The chemical problem at this site on methyltransferase type 11 was to cover a pair of helices on which aromatic and aliphatic side chains lay among polar and acidic ones. A binder had to bury the greasy patches without stranding their polar neighbors. No binding measurements stand behind this account, and every structure and effect is a prediction.

Target sequence, possibly a single domain of the protein: MVVEVFKTNVHKEADKNYVIAVIQSQFPHYKVNFDLEDCDKILRVEGVELEAKNIIDYVNCLGYLCIALE

Starting nanobody (VHH): QVQLVETGGGLVQAGGSLRLSCVASGGTFRILPPGWFRQAPGKERDFVAGIVLSSGSTYYQDSVKGRFTISRDNAKNTVYLQMNSLKPEDTAVYYCKAVLLTSPSDVDFGSVWGRGTLVTVSS

Here is the predicted structure of the unmutated complex.
């Protein structure tokens, strides 16, 4: 079980709900949530054999900024 | 390669309606349906509406919920945005954005923005 966290520019609840839905559609075995109260608008993804690059690429392709936090 | 073309923009009075189309062409890649975004002068590009193929669920920004409807026609590779009860604050360039699956593994992604279509809503 791997957890990765990302800085994003997802500010609004509607955007959050959309991004969660499309990530879960593409990666149905991952747990996905946001902490929009954090100034970095943290996306958290948890799953088996999770690779951060795949999440970053997909979120960028949806039209949002996504940067791995170490 | 894959191109997205938005059409249907124009000038309309407040309270009016427009229907935008986003047509995908030029490729054999599997395309996830485009979402709609808009950018008003001096503002960042904002999410407007999206559709998730696997569930058929639709998502809308709060400011447009109840007024806009996203839909798709797979036979025509087209996504529509029906915009009703338009307001001056809806004035923006509307863009569609698609995710392209570039490998059979569904882990290599590409994307494309459309060129945009201007919607002007006069008061």
């Amino acid at each position: 079980m791997v957890v990765e966290v990302f800085k994003t520019n997802v500010h609004k609840e509607a955007d959050k709900n959309y991004v969660i839905a499309v990530i879960q559609s593409q990666f149905p075995h991952y747990k996905v949530n946001f902490d929009l109260e954090d100034c970095d608008k943290i996306l958290r993804v948890e799953g088996v054999e999770l690779e951060a690059k795949n999440i970053i690429d997909y979120v960028n392709c949806l039209g949002y900024l996504c940067i791995a936090l170490e | 390669q894959v191109q997205l073309v938005e059409t249907g923009g124009g000038l309309v009075q407040a309270g009016g309606s427009l229907r935008l189309s986003c047509v995908a062409s030029g490729g054999t890649f599997r395309i996830l349906p485009p979402g709609w975004f808009r950018q008003a002068p001096g503002k960042e590009r904002d999410f407007v509406a999206g559709i998730v193929l696997s569930s058929g669920s639709t998502y809308y920004q709060d400011s447009v919920k109840g007024r806009f409807t996203i839909s798709r026609d797979n036979a025509k590779n087209t996504v529509y945005l029906q915009m009703n009860s338009l307001k001056p604050e809806d004035t923006a360039v509307y863009y569609c954005k698609a995710v392209l699956l570039t490998s059979p593994s569904d882990v290599d992604f590409g994307s494309v923005w459309g060129r945009g279509t201007l919607v002007t809503v006069s008061s």

Numbering runs sequentially along each chain, not by an antibody scheme. Residues belong to the binder unless called the target's. At the start, F47, V52 and Y59 lay against the target helix carrying Y18 and A21, while Q61 and S54 hydrogen-bonded to target D15 and S25. L32, K97, V99, F109 and S111 met the other helix, around target Y58, C61 and L62. F109 also reached target Q26 and F27, and the D106 backbone bonded to target Q26. Each mutant was built on, and compared with, the best design so far, called the reference.

In simulations of the complex, the L100P/S103N/S111P mutant was predicted to bind less favorably than the reference. CDR3 positions 100 and 103 made no steady contact before or after, and P111 touched target C61 as serine had. The hydrogen bonds to target S25 and Q26 disappeared, and D46 came near the like-charged target D15. The new prolines may have reshaped the loop, but no replacement was tested alone.

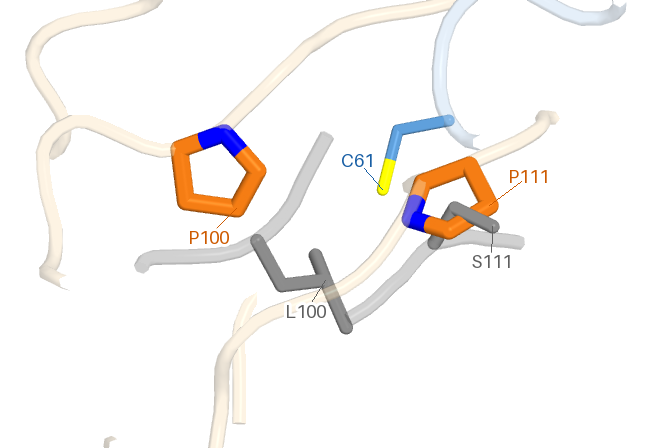
S111P and L100P with target C61, the old side chains in gray, the new in orange and the target's residues in blue. Dashes in these pictures mark polar contacts in a single prediction; only those that persist from model to model count as bonds in the text.

The predicted interaction with the R30S mutant suffered. Neither arginine nor serine at this CDR1 position engaged the target steadily, yet the bonds to target S25 and Q26 were lost, as was V99's contact with target Y58. Any effect was presumably indirect.

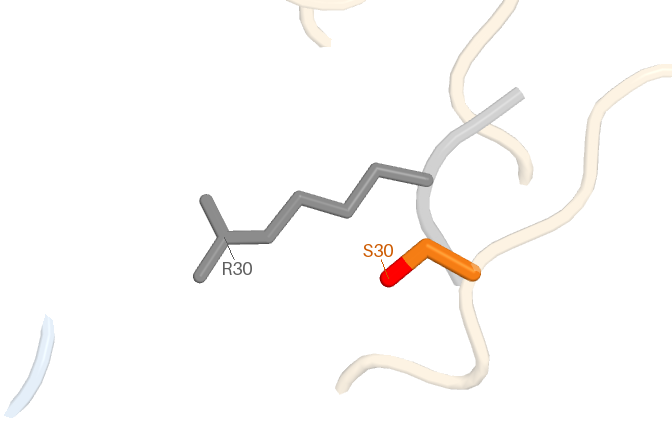
R30S, with no target residue near enough to draw.

In the L32R/G50L/F109M mutant, predicted recognition was far poorer than in the reference, and no reliable pose emerged. L32 and F109 had both rested on target Y58, while G50 in CDR2 had grazed target Y18. A charge at a hydrophobic contact, extra bulk in place of glycine or the loss of a ring could each have been responsible.

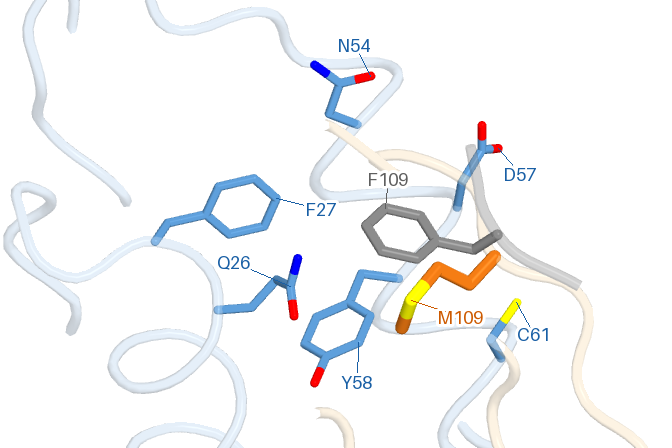
F109M, overlaid on the earlier design's pose, with target Q26, F27, D57 and Y58.

The computed effect of P33V on binding was favorable. Proline at this CDR1 position had made no steady contact, whereas valine settled against target Y18 and V22, and V107 now reached target F27. Covering that hydrophobic patch apparently outweighed the loss of V52's contact with target A21 and S54's bond to target S25. This mutant became the reference.

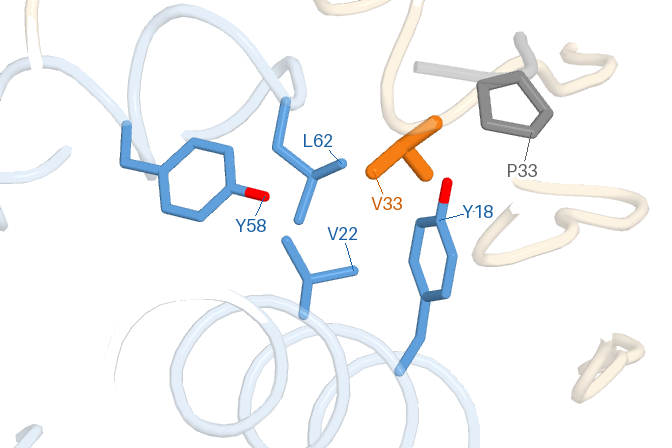
P33V with target Y18, V22, Y58 and L62.

After P34V, the binder was predicted to hold the target far more loosely than the reference did, with no dependable pose. P34 had only brushed target Y18, so a change in CDR1 shape seemed a likelier cause than a lost contact.

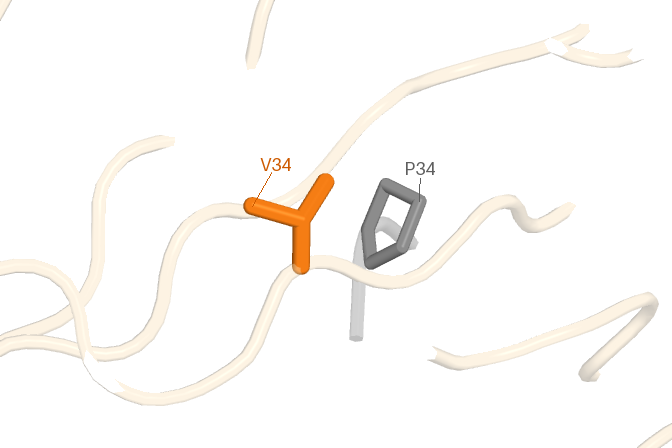
P34V, with no target residue in drawing range.

In simulations, the V52M/L101N/G110A mutant was predicted to bind far less favorably and found no convincing pose. The original residues had made only glancing contacts: V52 in CDR2 with target V22 and S25, and L101 and G110 in CDR3 with target Q26 and C61, respectively. Those contacts did not explain so large a drop.

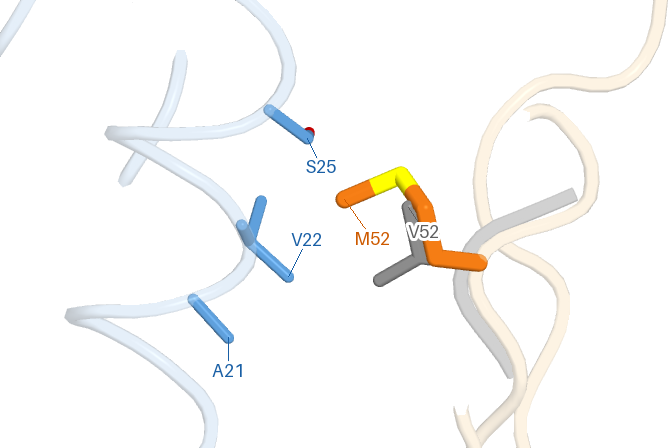
V52M, superposed on the earlier design's pose, with target A21, V22 and S25.

The modelled interaction with the V33P/V107Y mutant suffered. The restored proline touched target V22 and made a backbone hydrogen bond to target Y18, but gave up valine's packing against that ring. In CDR3, Y107 kept valine's contact with target F27 but not with target N54, and the D106 bond to target Q26 was lost. Undoing P33V plausibly accounted for the decline.

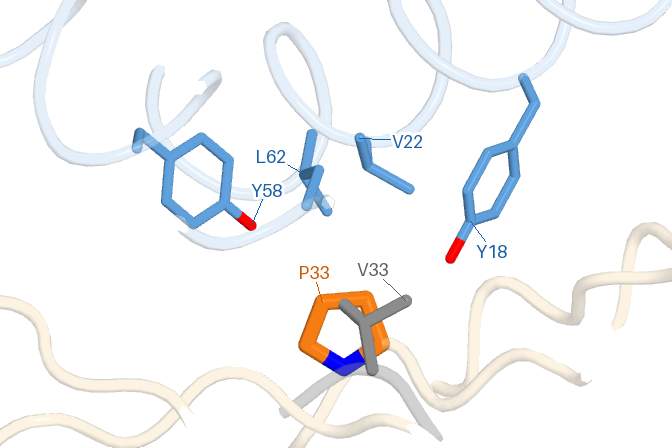
V33P with target Y18, V22, Y58 and L62.

In the F109I mutant, predicted recognition was far poorer. Phenylalanine had spanned target Q26, F27, D57 and Y58, and isoleucine retained only target D57. V99 also left target Y58, and V107 left target F27. Hydrophobicity alone seemed insufficient here, and the broad, flat ring probably supported the surrounding loop as well.

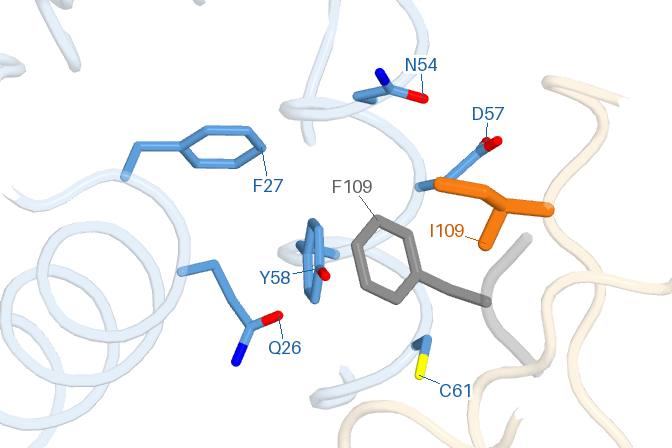
F109I with target Q26, F27, D57 and Y58.

The computed effect of V33P with L101N was strongly unfavorable. P33 again exchanged packing on target Y18 for a backbone bond, and N101 lost leucine's light touch on target Q26. V99 came away from target Y58 and L62, suggesting that L101 helped position CDR3, although L101N was never tested on the reference by itself.

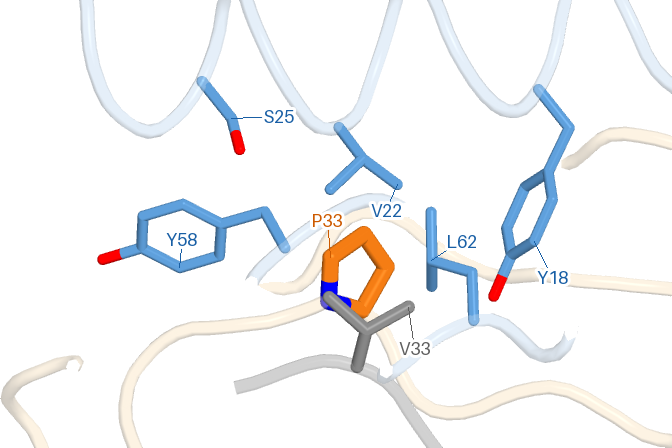
V33P with target Y18, V22, S25, Y58 and L62.

After V33F and F109D, the binder was expected to hold on more loosely. F33 made a backbone bond to target Y18 and spread over target V22, S25, Q26 and Y58. D109, however, gave up the ring's contacts and merely grazed target C61, and L32 left target Y58. A carboxylate probably suited this aromatic patch beside target D57 poorly, which left the value of F33 unresolved.

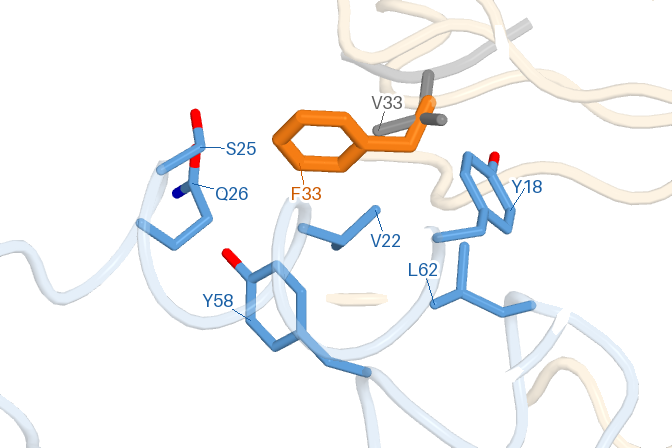
V33F with target Y18, V22, S25, Q26 and Y58.

In simulations, the V33G/V99F/S111D mutant was expected to bind far less favorably. G33 made a backbone bond to target Y18 but had no side chain to cover it or target V22. In CDR3, F99 kept target Y58 and C61 but lost target L62, while D111 came off target C61. Packing had thinned on both helices, and no single cause could be assigned.

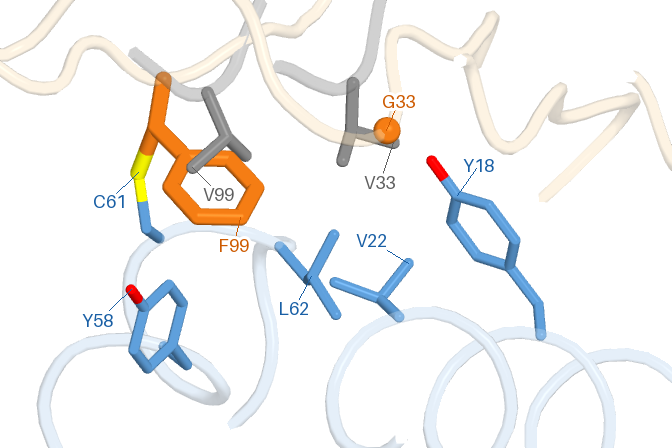
V99F and V33G with target Y18, V22, Y58, C61 and L62.

The predicted interaction with the S111F mutant suffered badly, and no trustworthy pose remained. Serine had sat against target C61, where there was probably too little room for a phenyl ring.

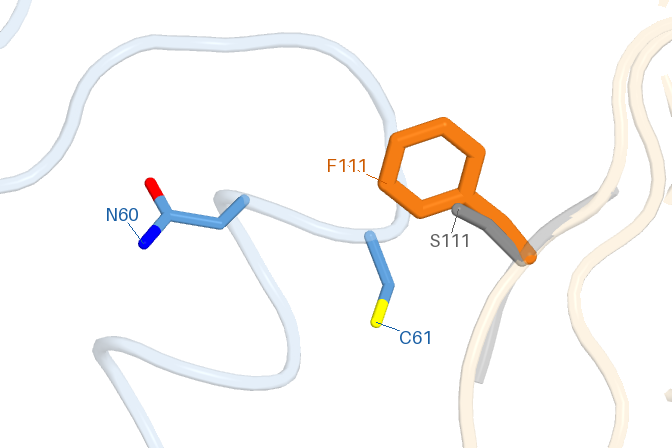
S111F, placed on the earlier design's pose, with target N60 and C61.

In the F109S mutant, modelled recognition was far poorer. Serine made none of the ring's contacts with target Q26, F27, D57 and Y58, and L32 and V107 slipped off target Y58 and F27, respectively. As with isoleucine, the damage spread, consistent with F109 anchoring this part of the interface.

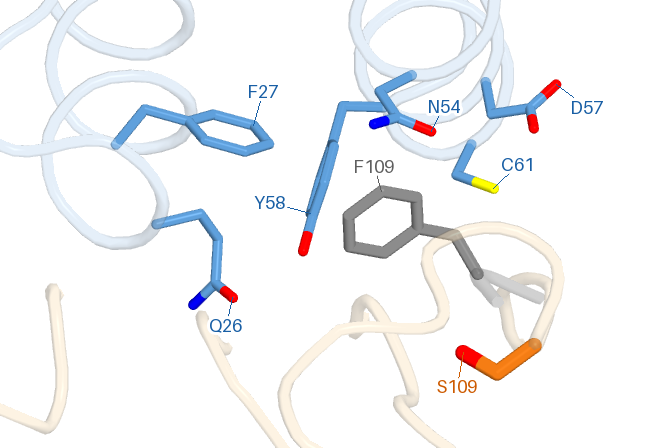
F109S with target Q26, F27, D57 and Y58.

The computed effect of L32I with V107Y was favorable. I32 stayed on target Y58, Y107 lay against target F27 and N54 as valine had, and V52 gained contact with target V22. Tyrosine may have offered more surface to the target's ring and amide, but the credit could not be divided. Its earlier pairing with V33P had evidently said little about tyrosine itself. Both replacements were carried forward.

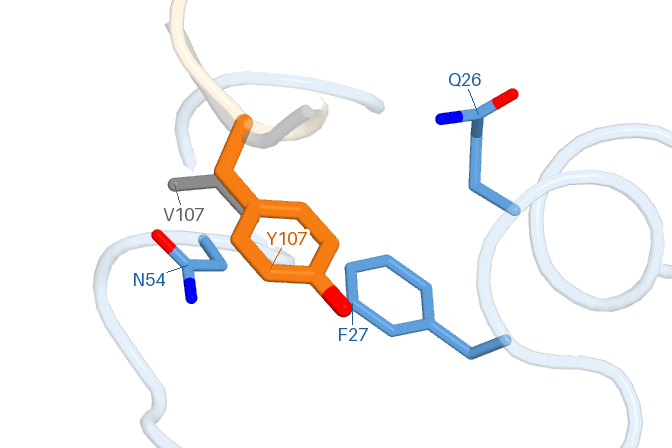
V107Y with target Q26, F27 and N54.

After R30S, V52I and D106V, the binder was predicted to hold on more tightly. Isoleucine extended the contact at position 52 from target V22 to target A21 and S25, a plausible gain from one more carbon on a helix face. S30 made no steady contact, V106 lost aspartate's backbone bond to target Q26, and F109 drew away from target D57 and C61. All three entered the new reference, although R30S alone had been unfavorable earlier and none could be credited individually.

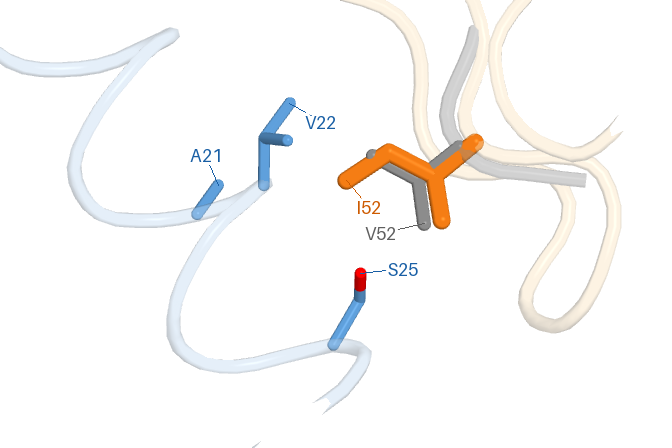
V52I with target A21, V22 and S25.

In simulations, the I52L/L101F/S111D mutant was predicted to bind far less favorably. L52 still met target A21, V22 and S25, F101 skimmed target Q26 as leucine had, and D111 stayed on target C61. K97 lost its hydrogen bond to the backbone of target L62, while D46 gained a salt bridge to target K12. These modest shifts did not account for the size of the loss.

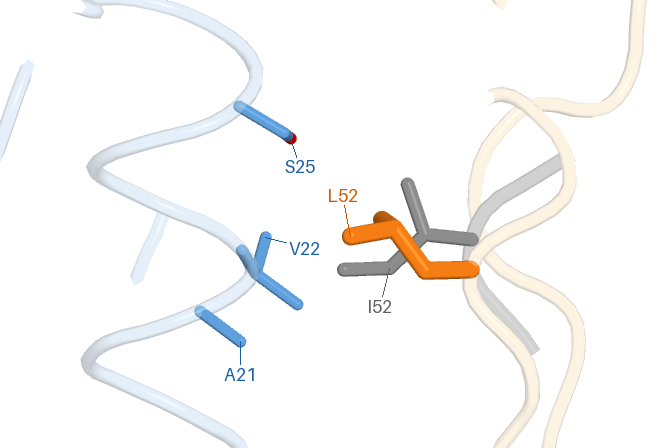
I52L with target A21, V22 and S25.

The predicted interaction with the P34E mutant was essentially unaffected. Glutamate, like proline, scarcely reached target Y18, and K97 lost its packing and backbone bond at target L62 without evident net cost. Proline was thus not indispensable, but the reference was kept.

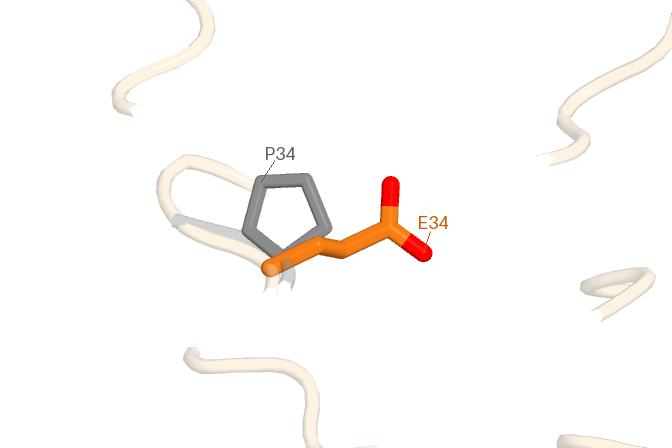
P34E, with no target residue close enough to show.

In the P34T mutant, predicted recognition was far poorer, and no reliable pose was found. Proline's faint contact with target Y18 could not explain this. Threonine and valine both branch at the beta carbon and glutamate does not, so branching near the backbone may have crowded or distorted CDR1.

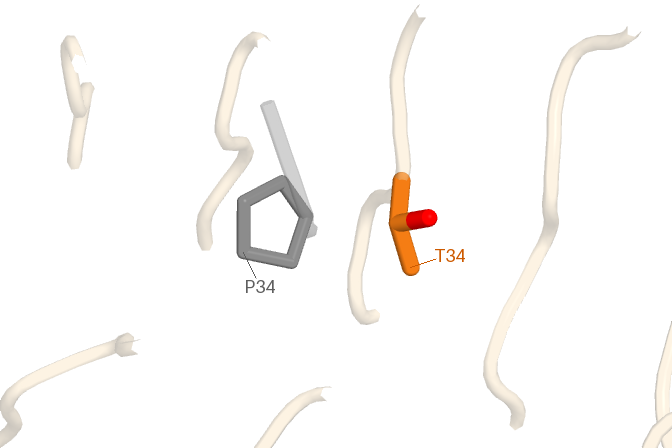
P34T, with no target residue near enough to appear.

The best design overall carried R30S, L32I, P33V, V52I, D106V and V107Y. It was predicted to bind far better than the starting nanobody, with a confidently modelled interface.

Final sequence: QVQLVETGGGLVQAGGSLRLSCVASGGTFSIIVPGWFRQAPGKERDFVAGIILSSGSTYYQDSVKGRFTISRDNAKNTVYLQMNSLKPEDTAVYYCKAVLLTSPSVYDFGSVWGRGTLVTVSS

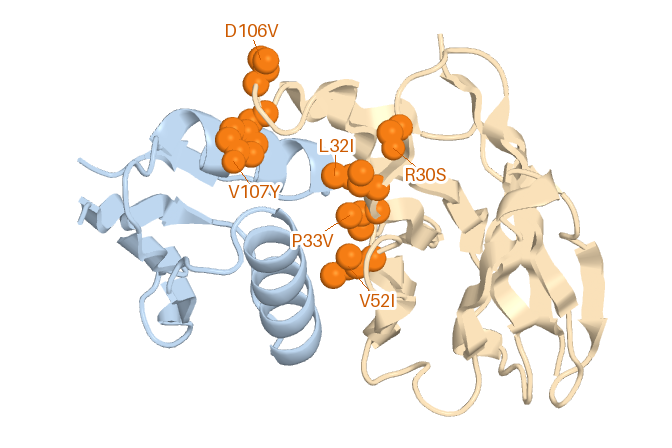
The whole final complex, with the target in pale blue, the binder in pale orange and the side chains changed from the start as orange spheres.

The predictions favored hydrophobic cover across both helices. On one, V33 lay on target Y18 and V22, and I52 on target A21, V22 and S25, with aromatic F47 and Y59 flanking target Y18. On the other, aliphatic I32 and V99 covered target Y58, with V99 extending to target C61 and L62. Phenylalanine at 109 bridged target Q26, F27 and Y58, and Y107 sat beside it on target F27 and N54. Polar contacts remained at the rim, from Q61 to target D15 and from K97 to the backbone of target C61 and L62, though neither binder residue was varied.

Single replacements gave the firmest predicted preferences: valine over proline at 33, the ring retained at 109, no bulky aromatic in place of serine at 111, and no beta-branched residue at 34. Aspartate at 111 and replacements of L101 appeared only in strongly unfavorable combinations, which made them suspect but unproven. Overall, the predictions favored closely fitted nonpolar side chains, even where a hydrogen bond to target S25 or Q26 was given up along the way.